# Changing an antibody Fv against RimO

The target is the MTTase N-terminal domain of ribosomal protein uS12 methylthiotransferase RimO from Shewanella sp.

Target sequence: NRIGFVSLGCPKNLVDSERILTQLRIDGYEVTNSYDNADLVIVNTCGFIDAAVEESLDAVREALEENGKVIVTGCLGAKENQIREVHPDVLEITGPHSYEAVLKHVHKYVP

Starting Fv, numbered sequentially along each chain: VH: QVQLVQSGAEVKKPGASVKVSCKASGYTFTSHGMHWVRQAPGQGLEWMGYINLNNGATSYHQNFKDRVTMTRDTSISTAYMELSRLRSDDTAVYYCARKPSKKSYYYLMDIWGQGTTVTVSS VL: DIVMSQSPSSLSASVGDRVTITCKSSQSLKSPYSKKNYLAWYQQKPGKSPKLLIYWASSRASGVPDRFSGSGSGTDFTLTISSLQPEDFATYYCQQAYRGATFGQGTKLEIK

Backbone model:
């Protein structure tokens, strides 16, 4: 019941990050900002510029390698094929402003 | 006793397709992914792609993306790689190689099949 | 693709020798986030499939003898066999695992 949350520095991610974190704590999950010792990792991505896309894909790769159970959300998440082709092991991919879907996925994989 | 056993050697003509199988035993098949790597005669190793054996999602190297298809049948713990529109320079040994399941980096390959020789000649 | 270059292409050595094989990548394999180096080494004997030796640049895979060690960081990596045994004749490949998978061209190690 520990959830890792990694938010990349994109202005559009701040509100969704706060909503996700708040609801996770209300639902009784312990939240950490690292990959280690988490039951699931959420990577809140940024796809605004090419450099942010690369950074987002690198963060997803590291989360997969350090944890293995990864949900992707945020701006790059709107381009599921782009992410899935690079990282087929990601459990779920959701677009920006879909915090309810993220929470639903967390409950599915960490009941 | 973990092993990957591949299908036998194939001889094909240019333009044909080949489908190589890789049967896993000794572990939970869907807990691991599968890579495919080939090695032309006297040459080094060339990564072709990866399949998540639980959900079937794939990632292919750009050089093969238009010609390769990776699939699996979880009921018989078998992965497949099919390469179409074969050319003579596709002559190689084709290997399946398992991704470790826990805290390992994505492109690591811990257990390899014995290899399948595919010869493409006119 | 990240290009991997191995040196030497081949070498001859006697049982008991210390052997060093180097591997260079065209870009850094060290993650700025985890600080880990995404470099593996494989051993391939004639007619056989490759066998994983080293991962994360320096971690030995299960069942690999202590005489095999890996070192290096960033773009420069080394595989060392501290006391060569007869069964160590093989071709050795490095592999980057940072952006896809790319193998070096191999180093053939021959006895004597």
């Amino acid at each position: 019941n520990r959830i890792g949350f990694v938010s990349l520095g994109c202005p559009k991610n701040l509100v969704d990050s706060e909503r996700i974190l708040t609801q996770l704590r209300i639902d009784g999950y312990e939240v950490t900002n690292s990959y280690d010792n988490a039951d699931l990792v959420i990577v809140n991505t940024c796809g605004f510029i090419d450099a942010a896309v690369e950074e987002s894909l690198d963060a997803v790769r590291e989360a997969l390698e350090e944890n293995g159970k990864v949900i992707v959300t945020g701006c790059l998440g709107a381009k599921e094929n782009q992410i899935r082709e690079v990282h087929p092991d990601v459990l779920e991919i959701t677009g920006p402003h879909s915090y309810e879907a993220v929470l639903k996925h967390v409950h599915k994989y960490v009941p | 006793q973990v092993q990957l056993v591949q299908s036998g050697a194939e001889v094909k003509k240019p333009g044909a397709s080949v489908k190589v199988s890789c049967k896993a035993s000794g572990y939970t098949f869907t807990s691991h992914g599968m890579h495919w790597v080939r090695q032309a005669p006297g040459q080094g190793l060339e990564w072709m792609g990866y399949i998540n054996l639980n959900n079937g999602a794939t990632s292919y190297h750009q050089n093969f993306k238009d010609r390769v298809t990776m699939t699996r049948d979880t009921s018989i713990s078998t992965a497949y790689m099919e390469l179409s529109r074969l050319r003579s320079d596709d002559t190689a040994v084709y290997y399946c190689a398992r991704k470790p399941s826990k805290k390992s980096y994505y492109y690591l390959m811990d257990i390899w099949g014995q290899g399948t020789t595919v010869t493409v000649s006119s | 693709d990240i290009v991997m270059s191995q040196s030497p292409s081949s070498l001859s050595a006697s049982v008991g020798d210390r052997v060093t094989i180097t591997c260079k990548s065209s870009q850094s394999l060290k993650s700025p986030y985890s600080k880990k180096n995404y470099l593996a080494w494989y051993q391939q004997k004639p007619g056989k499939s490759p066998k994983l030796l080293i991962y994360w640049a320096s971690s030995r895979a299960s069942g690999v003898p202590d005489r095999f060690s890996g070192s290096g960081s960033g773009t420069d990596f080394t595989l060392t066999i501290s006391s060569l045994q007869p069964e160590d004749f093989a071709t050795y490949y490095c592999q980057q695992a940072y952006r896809g998978a790319t193998f070096g061209q191999g180093t053939k190690l021959e006895i004597k």

Every structure here is predicted, and every verdict on binding is computed from those structures rather than measured.

## Round 1: Light-chain S34→Y

Light-chain S34, in CDR-L1, only grazes target E62 and E66. With S34→Y, the binder likely ranks below the starting design, our first template.

The tyrosine cannot be placed with confidence, so no contact explains the loss. A large ring may be hard to accommodate here.

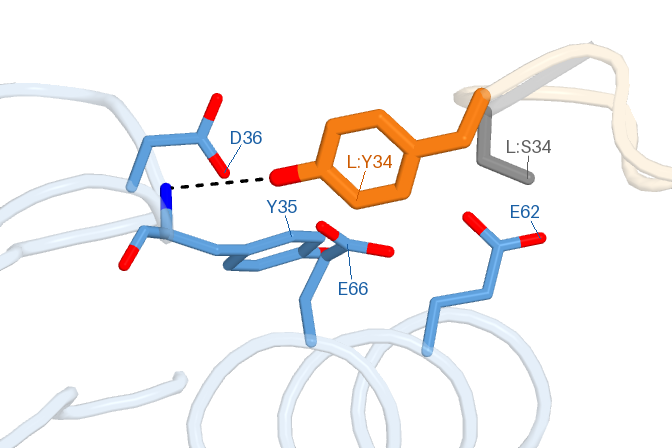
Light-chain S34→Y near target Y35, D36, E62 and E66, with the old side chain gray, the new one orange and target residues blue. These views use one predicted model apiece and draw its polar contacts as dashes; a bond that most other predictions lack is treated as absent in the text.

## Round 2: Light-chain Y33→R

Next door, light-chain Y33 hydrogen-bonds to target E55 and rests against E62. From what the model says, Y33→R likely enhances binding, and it enters the template.

Arginine forms a salt bridge with target E62, lies against D58 and A59, and hydrogen-bonds to D58 through its backbone. Light-chain S31 switches its hydrogen bond from target E62 to D58. A flexible polar donor plausibly suits this acidic helix better than an aromatic ring.

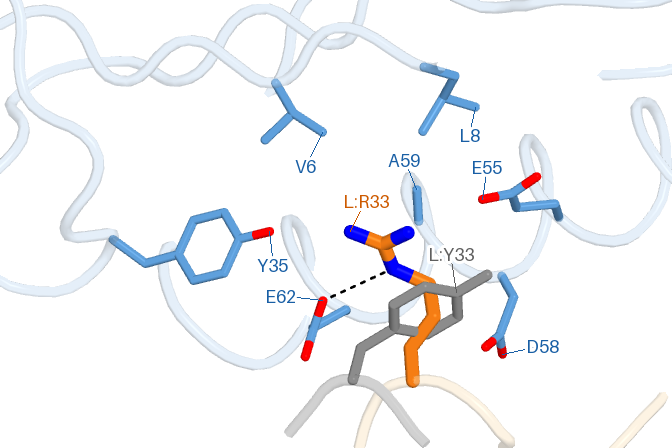
Light-chain Y33→R with target E55, D58, A59 and E62.

## Round 3: Heavy-chain K103→R and light-chain G100→L

Heavy-chain K103, in CDR-H3, forms a salt bridge with target D36 and touches E65 and E66. Light-chain G100, in CDR-L3, has no stable contact. The pair is predicted to outperform the template, and both changes are carried forward.

Arginine hydrogen-bonds to the backbone of target E66, while leucine brushes E85 and V86. Leucine might add nonpolar cover or steady its loop, but this round cannot divide the credit.

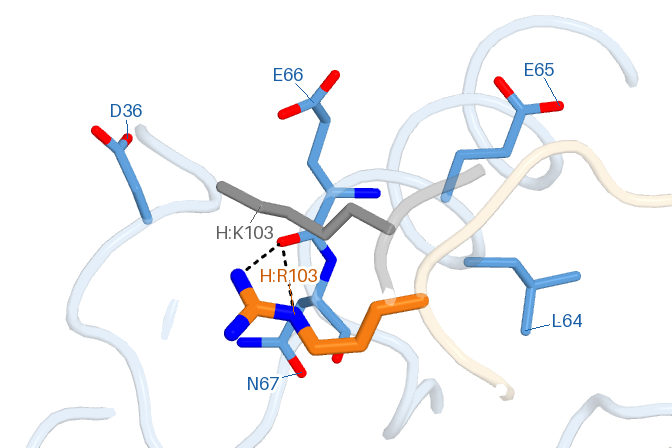
Heavy-chain K103→R with target D36, E65 and E66.

## Round 4: Heavy-chain Y107→W and light-chain R99→I

Heavy-chain Y107, in CDR-H3, hydrogen-bonds to the backbone of target V86. Light-chain R99, in CDR-L3, pairs with target E54 and touches V86, but sits near the similarly charged R61. The computed effect is neutral for binding, so the template stands.

Tryptophan meets target P88, and isoleucine keeps the V86 contact. Relief from charge repulsion may offset the lost polar bonds.

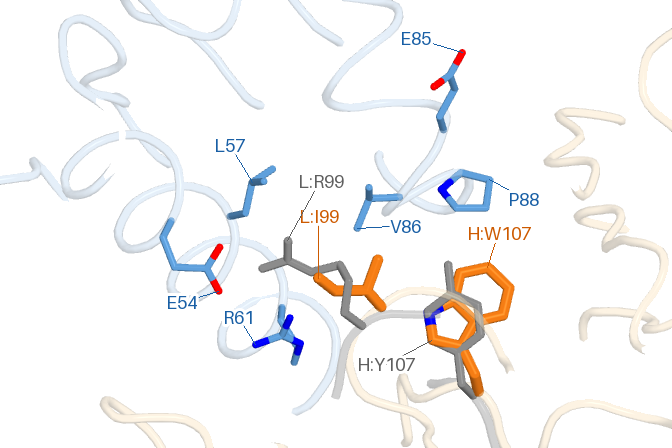
Light-chain R99→I and heavy-chain Y107→W with target E54, R61, V86 and P88.

## Round 5: Heavy-chain R103→K and light-chain R99→S

Heavy-chain R103 bonds to the backbone of target E66, while light-chain R99 contacts target E54 and V86. Carrying both changes, the binder is expected to bind slightly worse than the template.

Lysine regains the salt bridge to target D36, but serine finds no lasting partner, and heavy-chain K65 loses its bridge to target E85. The missing V86 contact could matter, though neither change is tested alone.

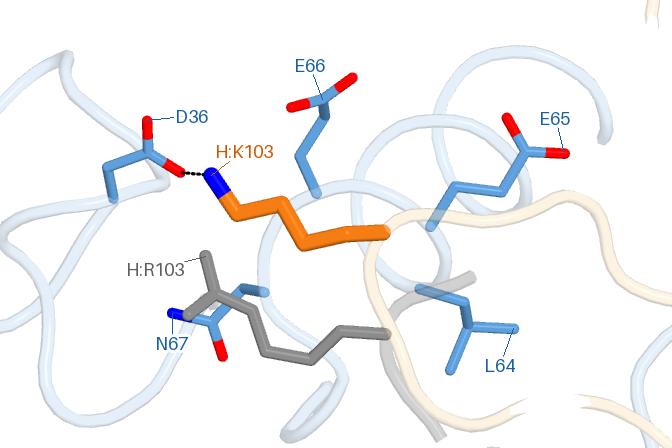
Heavy-chain R103→K with target D36, E65 and E66.

## Round 6: Heavy-chain N52→K

Heavy-chain N52, in CDR-H2, hydrogen-bonds to target D89. With N52→K, the binder likely ranks far below the template.

Lysine makes a salt bridge with that aspartate, yet heavy-chain Y50 loses its packing against target D89, and heavy-chain Y106 its packing against H87 and P88. The longer side chain seems to disturb its neighbours, a cost that complementary charge does not repay.

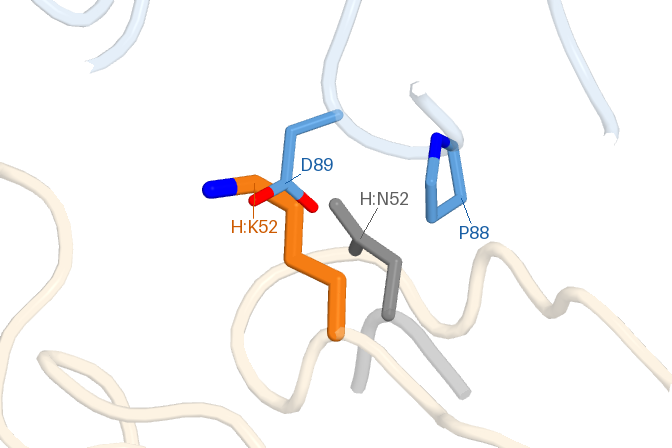
Heavy-chain N52→K with target P88 and D89.

## Round 7: Light-chain L100→N

Light-chain L100 makes only glancing contact with target E85 and V86. The model suggests that L100→N diminishes binding.

Asparagine holds no steady contact, and heavy-chain A57 and Y106 lose contacts along the target's H87 to D89 stretch. Since leucine and asparagine are similar in size, nonpolar character probably helps here, perhaps by supporting the surrounding loops.

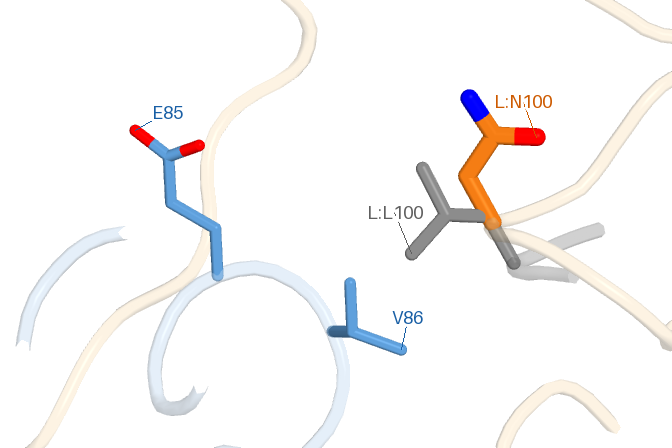
Light-chain L100→N with target E85 and V86.

## Round 8: Heavy-chain N55→E and R103→Q

Heavy-chain N55, in CDR-H2, skims target P88 and V90, and heavy-chain R103 bonds to the backbone of target E66. In the prediction, the pair matches the template and is not kept.

Glutamate just reaches target L91. Glutamine lies against target N67 and bonds to its backbone. One backbone bond apparently substitutes for another, suggesting that heavy-chain 103 can do without positive charge.

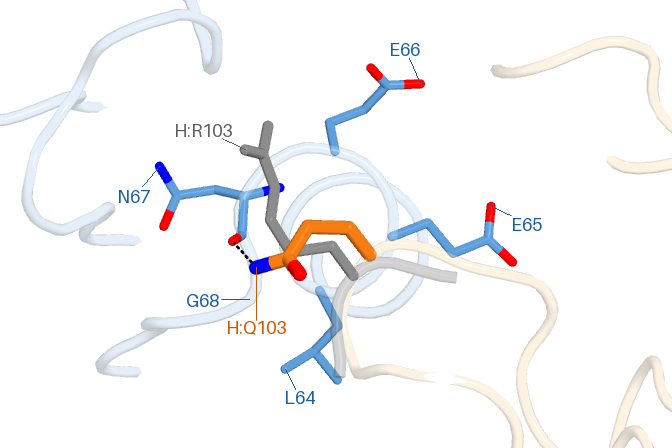
Heavy-chain R103→Q with target E65, E66 and N67.

## Round 9: Light-chain R33→Y

Light-chain R33 lies against target D58 and A59 and bridges to E62. Restoring the original tyrosine is computed to be unfavorable for binding.

The ring touches target Y35, D58, A59 and E62, but the salt bridge is gone. This agrees with round 2: broad contact seems to be worth less here than a polar bond to E62.

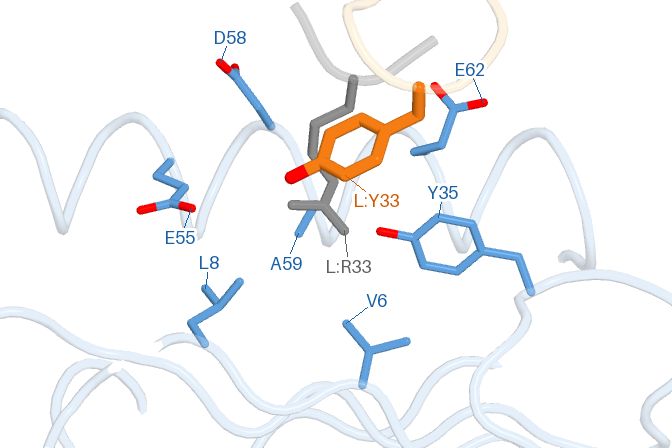
Light-chain R33→Y with target Y35, D58, A59 and E62.

## Round 10: Heavy-chain Y107→I

Heavy-chain Y107 offers a hydrogen bond to the backbone of target V86. Carrying Y107→I, the binder is predicted to bind like the template, which keeps its tyrosine.

Isoleucine has no persistent contact, but heavy-chain K99 gains a bridge to target D89, and heavy-chain Y105 engages target R61. The V86 bond appears dispensable, or these gains compensate for it.

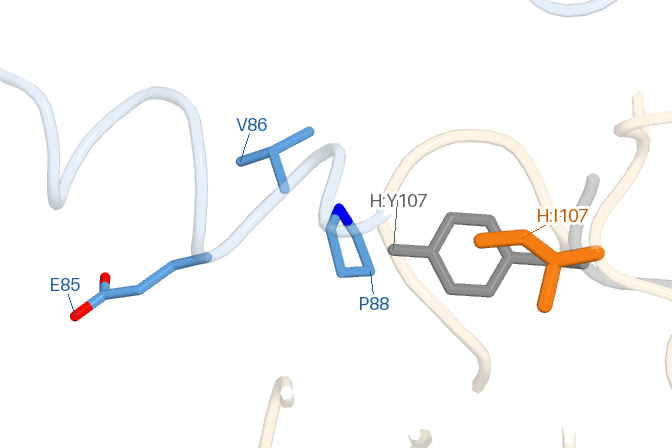
Heavy-chain Y107→I with target E85, V86 and P88.

## Round 11: Light-chain R33→N

This change replaces the light-chain arginine that pairs with target E62 and touches D58 and A59. With R33→N, the binder likely ranks alongside the template, so arginine stays.

Asparagine hydrogen-bonds to target E62, and its backbone bonds to D58. Taken with the tyrosine results, this suggests that the position rewards a polar bond to E62, with or without a full charge.

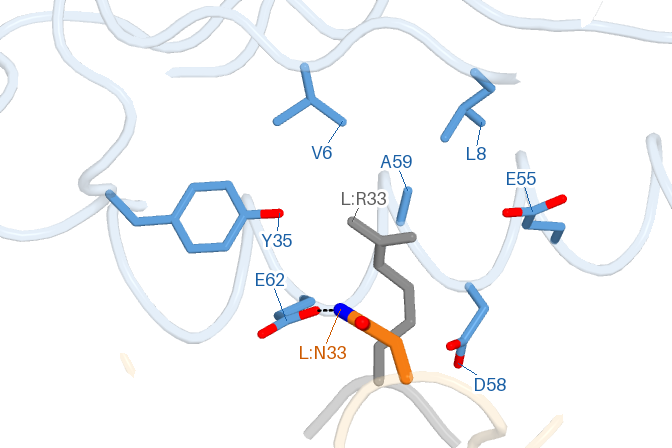
Light-chain R33→N with target D58, A59 and E62.

## Round 12: Light-chain Y98→L

Light-chain Y98, in CDR-L3, rests against target R61. According to the model, Y98→L likely weakens binding.

Leucine still touches target R61 and bonds to it through the backbone, while heavy-chain K65 loses its bridge to target E85. The contacts give no clear explanation. An aromatic face may be a better partner for arginine's flat, charged end than an aliphatic branch.

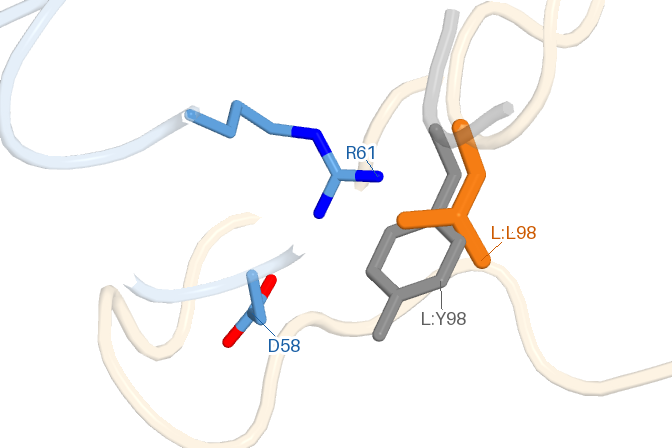
Light-chain Y98→L with target D58 and R61.

## Round 13: Heavy-chain S31→D and Y106→R

Heavy-chain S31, in CDR-H1, has no regular target partner. Heavy-chain Y106, in CDR-H3, touches target L64, H87, P88 and D89 and bonds to the D89 backbone. The pair is predicted to underperform the template by a wide margin.

Aspartate remains unengaged. Arginine bridges to target D89 and hydrogen-bonds to H87 and the V86 backbone. Burying a charge beside target P88 may cost more than these bonds return, although the aspartate could share the blame.

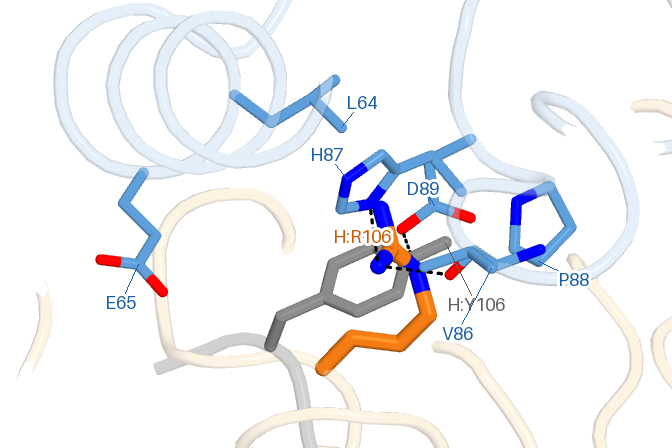
Heavy-chain Y106→R with target V86, H87, P88 and D89.

## Round 14: Heavy-chain R103→G and light-chain R99→Y

Heavy-chain R103 bonds to the target E66 backbone, and light-chain R99 contacts target E54 and V86 close to R61. The modelled effect on binding is neutral, and neither change is kept.

Glycine makes a backbone-to-backbone bond with target E65, and tyrosine preserves the V86 contact. Neither arginine looks essential. As in round 4, a bulky residue at light-chain 99 may be enough.

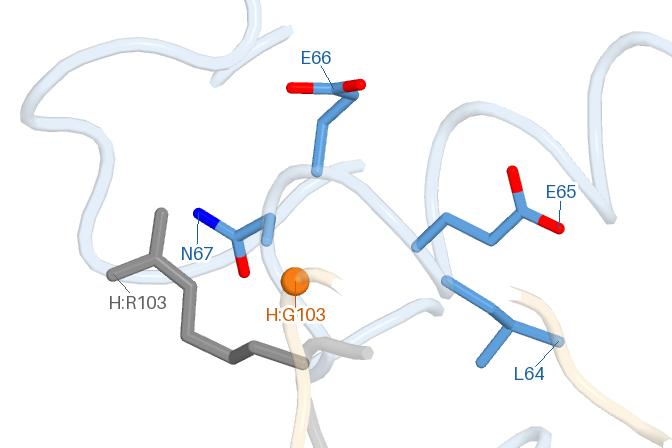
Heavy-chain R103→G with target E65, E66 and N67.

## Round 15: Heavy-chain Y106→L

Heavy-chain Y106 spans target L64, H87, P88 and D89, with a hydrogen bond to the D89 backbone. Carrying Y106→L, the binder is expected to bind slightly better, and it becomes the template.

Leucine retains only the contact with target P88, so the contacts alone do not explain the gain. A compact nonpolar side chain may sit more comfortably against the proline ring.

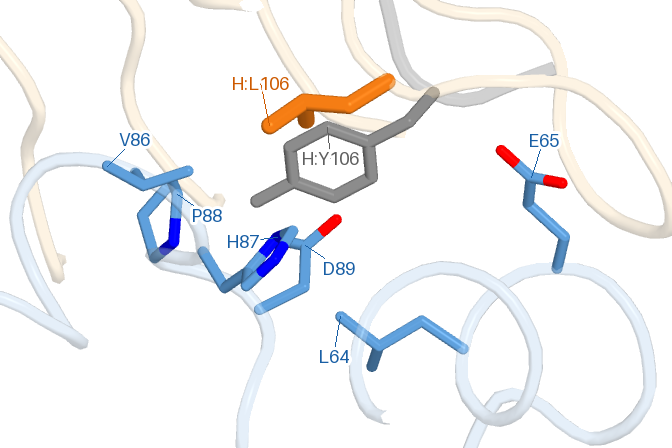
Heavy-chain Y106→L with target L64, H87, P88 and D89.

## Round 16: Light-chain S34→T

Light-chain S34 lies just within reach of target E62. With S34→T, the binder probably ranks below the template, though this prediction is uncertain.

Threonine presses closer to target E62, while heavy-chain R103 loses the bridge to target D36 that it makes in this template. Together with round 1, this hints that extra bulk is unwelcome here.

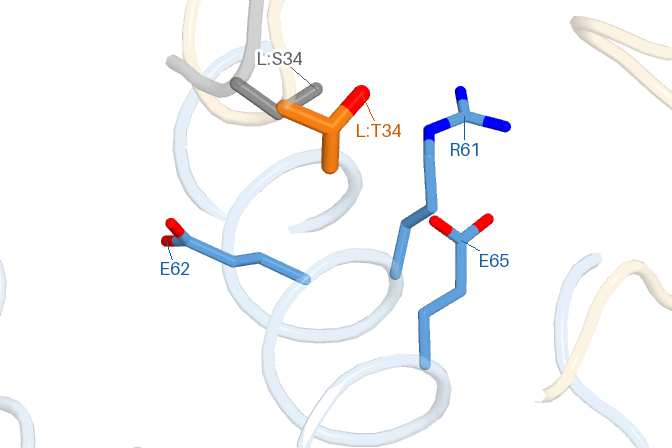
Light-chain S34→T with target R61, E62 and E65.

## Round 17: Heavy-chain S59→W

Heavy-chain S59, in CDR-H2, hydrogen-bonds to the backbone of target E85 and touches P88. From what the model says, S59→W likely diminishes binding sharply.

Tryptophan lies against target R84 and E85 without that hydrogen bond. Heavy-chain L106 loses target P88, and light-chain R99 loses its bridge to target E54. The large ring plausibly shifts a closely fitted part of the interface.

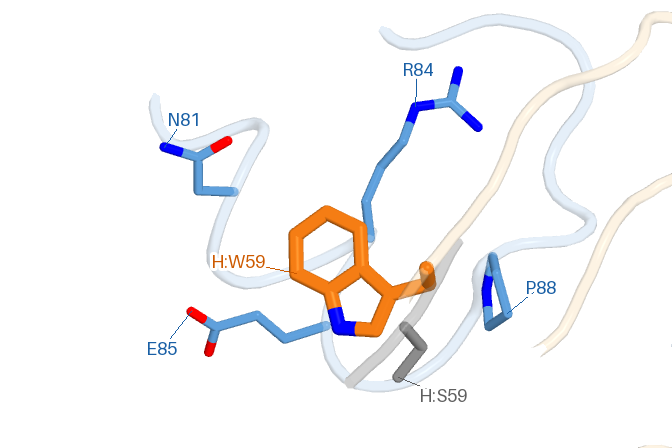
Heavy-chain S59→W with target R84, E85 and P88.

## Round 18: Heavy-chain A57→F

Nearby in CDR-H2, heavy-chain A57 touches target P88. The A57→F design matches the template in predicted binding and is not adopted.

Phenylalanine contacts target R84 instead, and heavy-chain L106 loses its contact with target P88. Gains and losses may cancel. This position seems to have more room for a ring than heavy-chain 59.

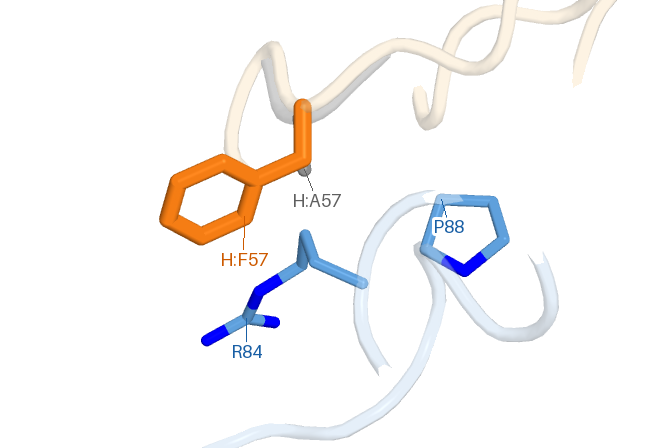
Heavy-chain A57→F with target R84 and P88.

## Round 19: Heavy-chain Y107→W and light-chain S34→T

Heavy-chain Y107 bonds to the target V86 backbone, and light-chain S34 grazes target E62. The computed effect is strongly unfavorable for binding.

Tryptophan settles against target P88 as heavy-chain L106 loses that contact. Threonine touches target E62 and E66, and light-chain S31 loses its bond to target D58. Tryptophan may compete with leucine for the proline, unlike in round 4, which had heavy-chain Y106. However, threonine is already suspect, so the loss cannot be assigned to one change.

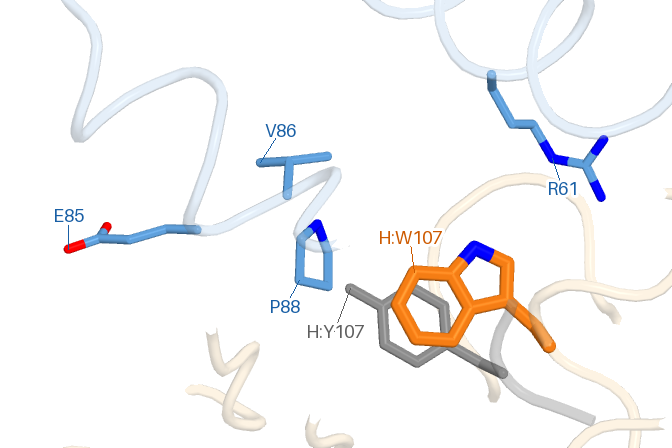
Heavy-chain Y107→W with target E85, V86 and P88.

## The best design and what the target wants

The best design is the template from round 15, carrying heavy-chain K103→R and Y106→L and light-chain Y33→R and G100→L. It ranks far above the start in predicted binding, with moderate confidence in its modelled interface.

Final sequence: VH: QVQLVQSGAEVKKPGASVKVSCKASGYTFTSHGMHWVRQAPGQGLEWMGYINLNNGATSYHQNFKDRVTMTRDTSISTAYMELSRLRSDDTAVYYCARKPSKRSYLYLMDIWGQGTTVTVSS VL: DIVMSQSPSSLSASVGDRVTITCKSSQSLKSPRSKKNYLAWYQQKPGKSPKLLIYWASSRASGVPDRFSGSGSGTDFTLTISSLQPEDFATYYCQQAYRLATFGQGTKLEIK

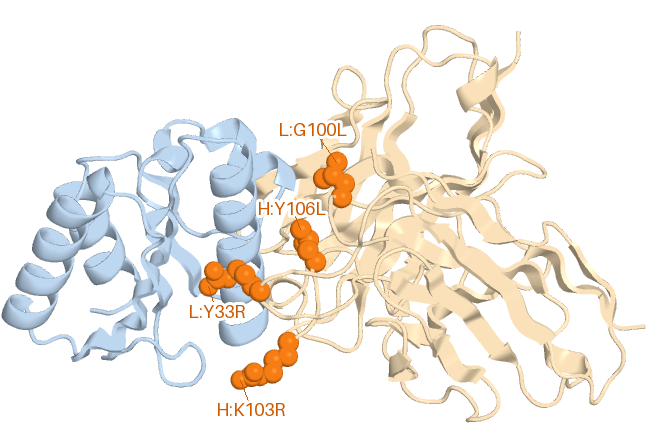
The final complex, with the target pale blue, the binder pale orange and side chains that differ from the start as orange spheres.

Along the target's acidic helix, from E54 to E66, the predictions favor polar partners. Light-chain 33 does best with arginine or asparagine bonding to target E62, while light-chain S31, K36 and Y38, never varied, engage target D58, E66 and E65. Tyrosine is preferred to leucine at light-chain 98, against target R61, and a small serine at light-chain 34.

Around target E85 to D89, the predictions favor a close fit: short hydrogen-bonding residues at heavy-chain 52 and 59, and leucine at light-chain 100 and, narrowly, at heavy-chain 106. Heavy-chain Y50 and framework K65 add contacts whose importance is untested. Heavy-chain 57 and 103 and light-chain 99 appear more tolerant, though the latter two are varied only in pairs, and tolerance at heavy-chain 107 may depend on its neighbours.

The predictions argue against bulk at heavy-chain 59 or light-chain 34, and against long positive side chains at heavy-chain 52 and probably 106. Even on this acidic surface, they do not favor a new salt bridge that comes at the expense of the packing around it.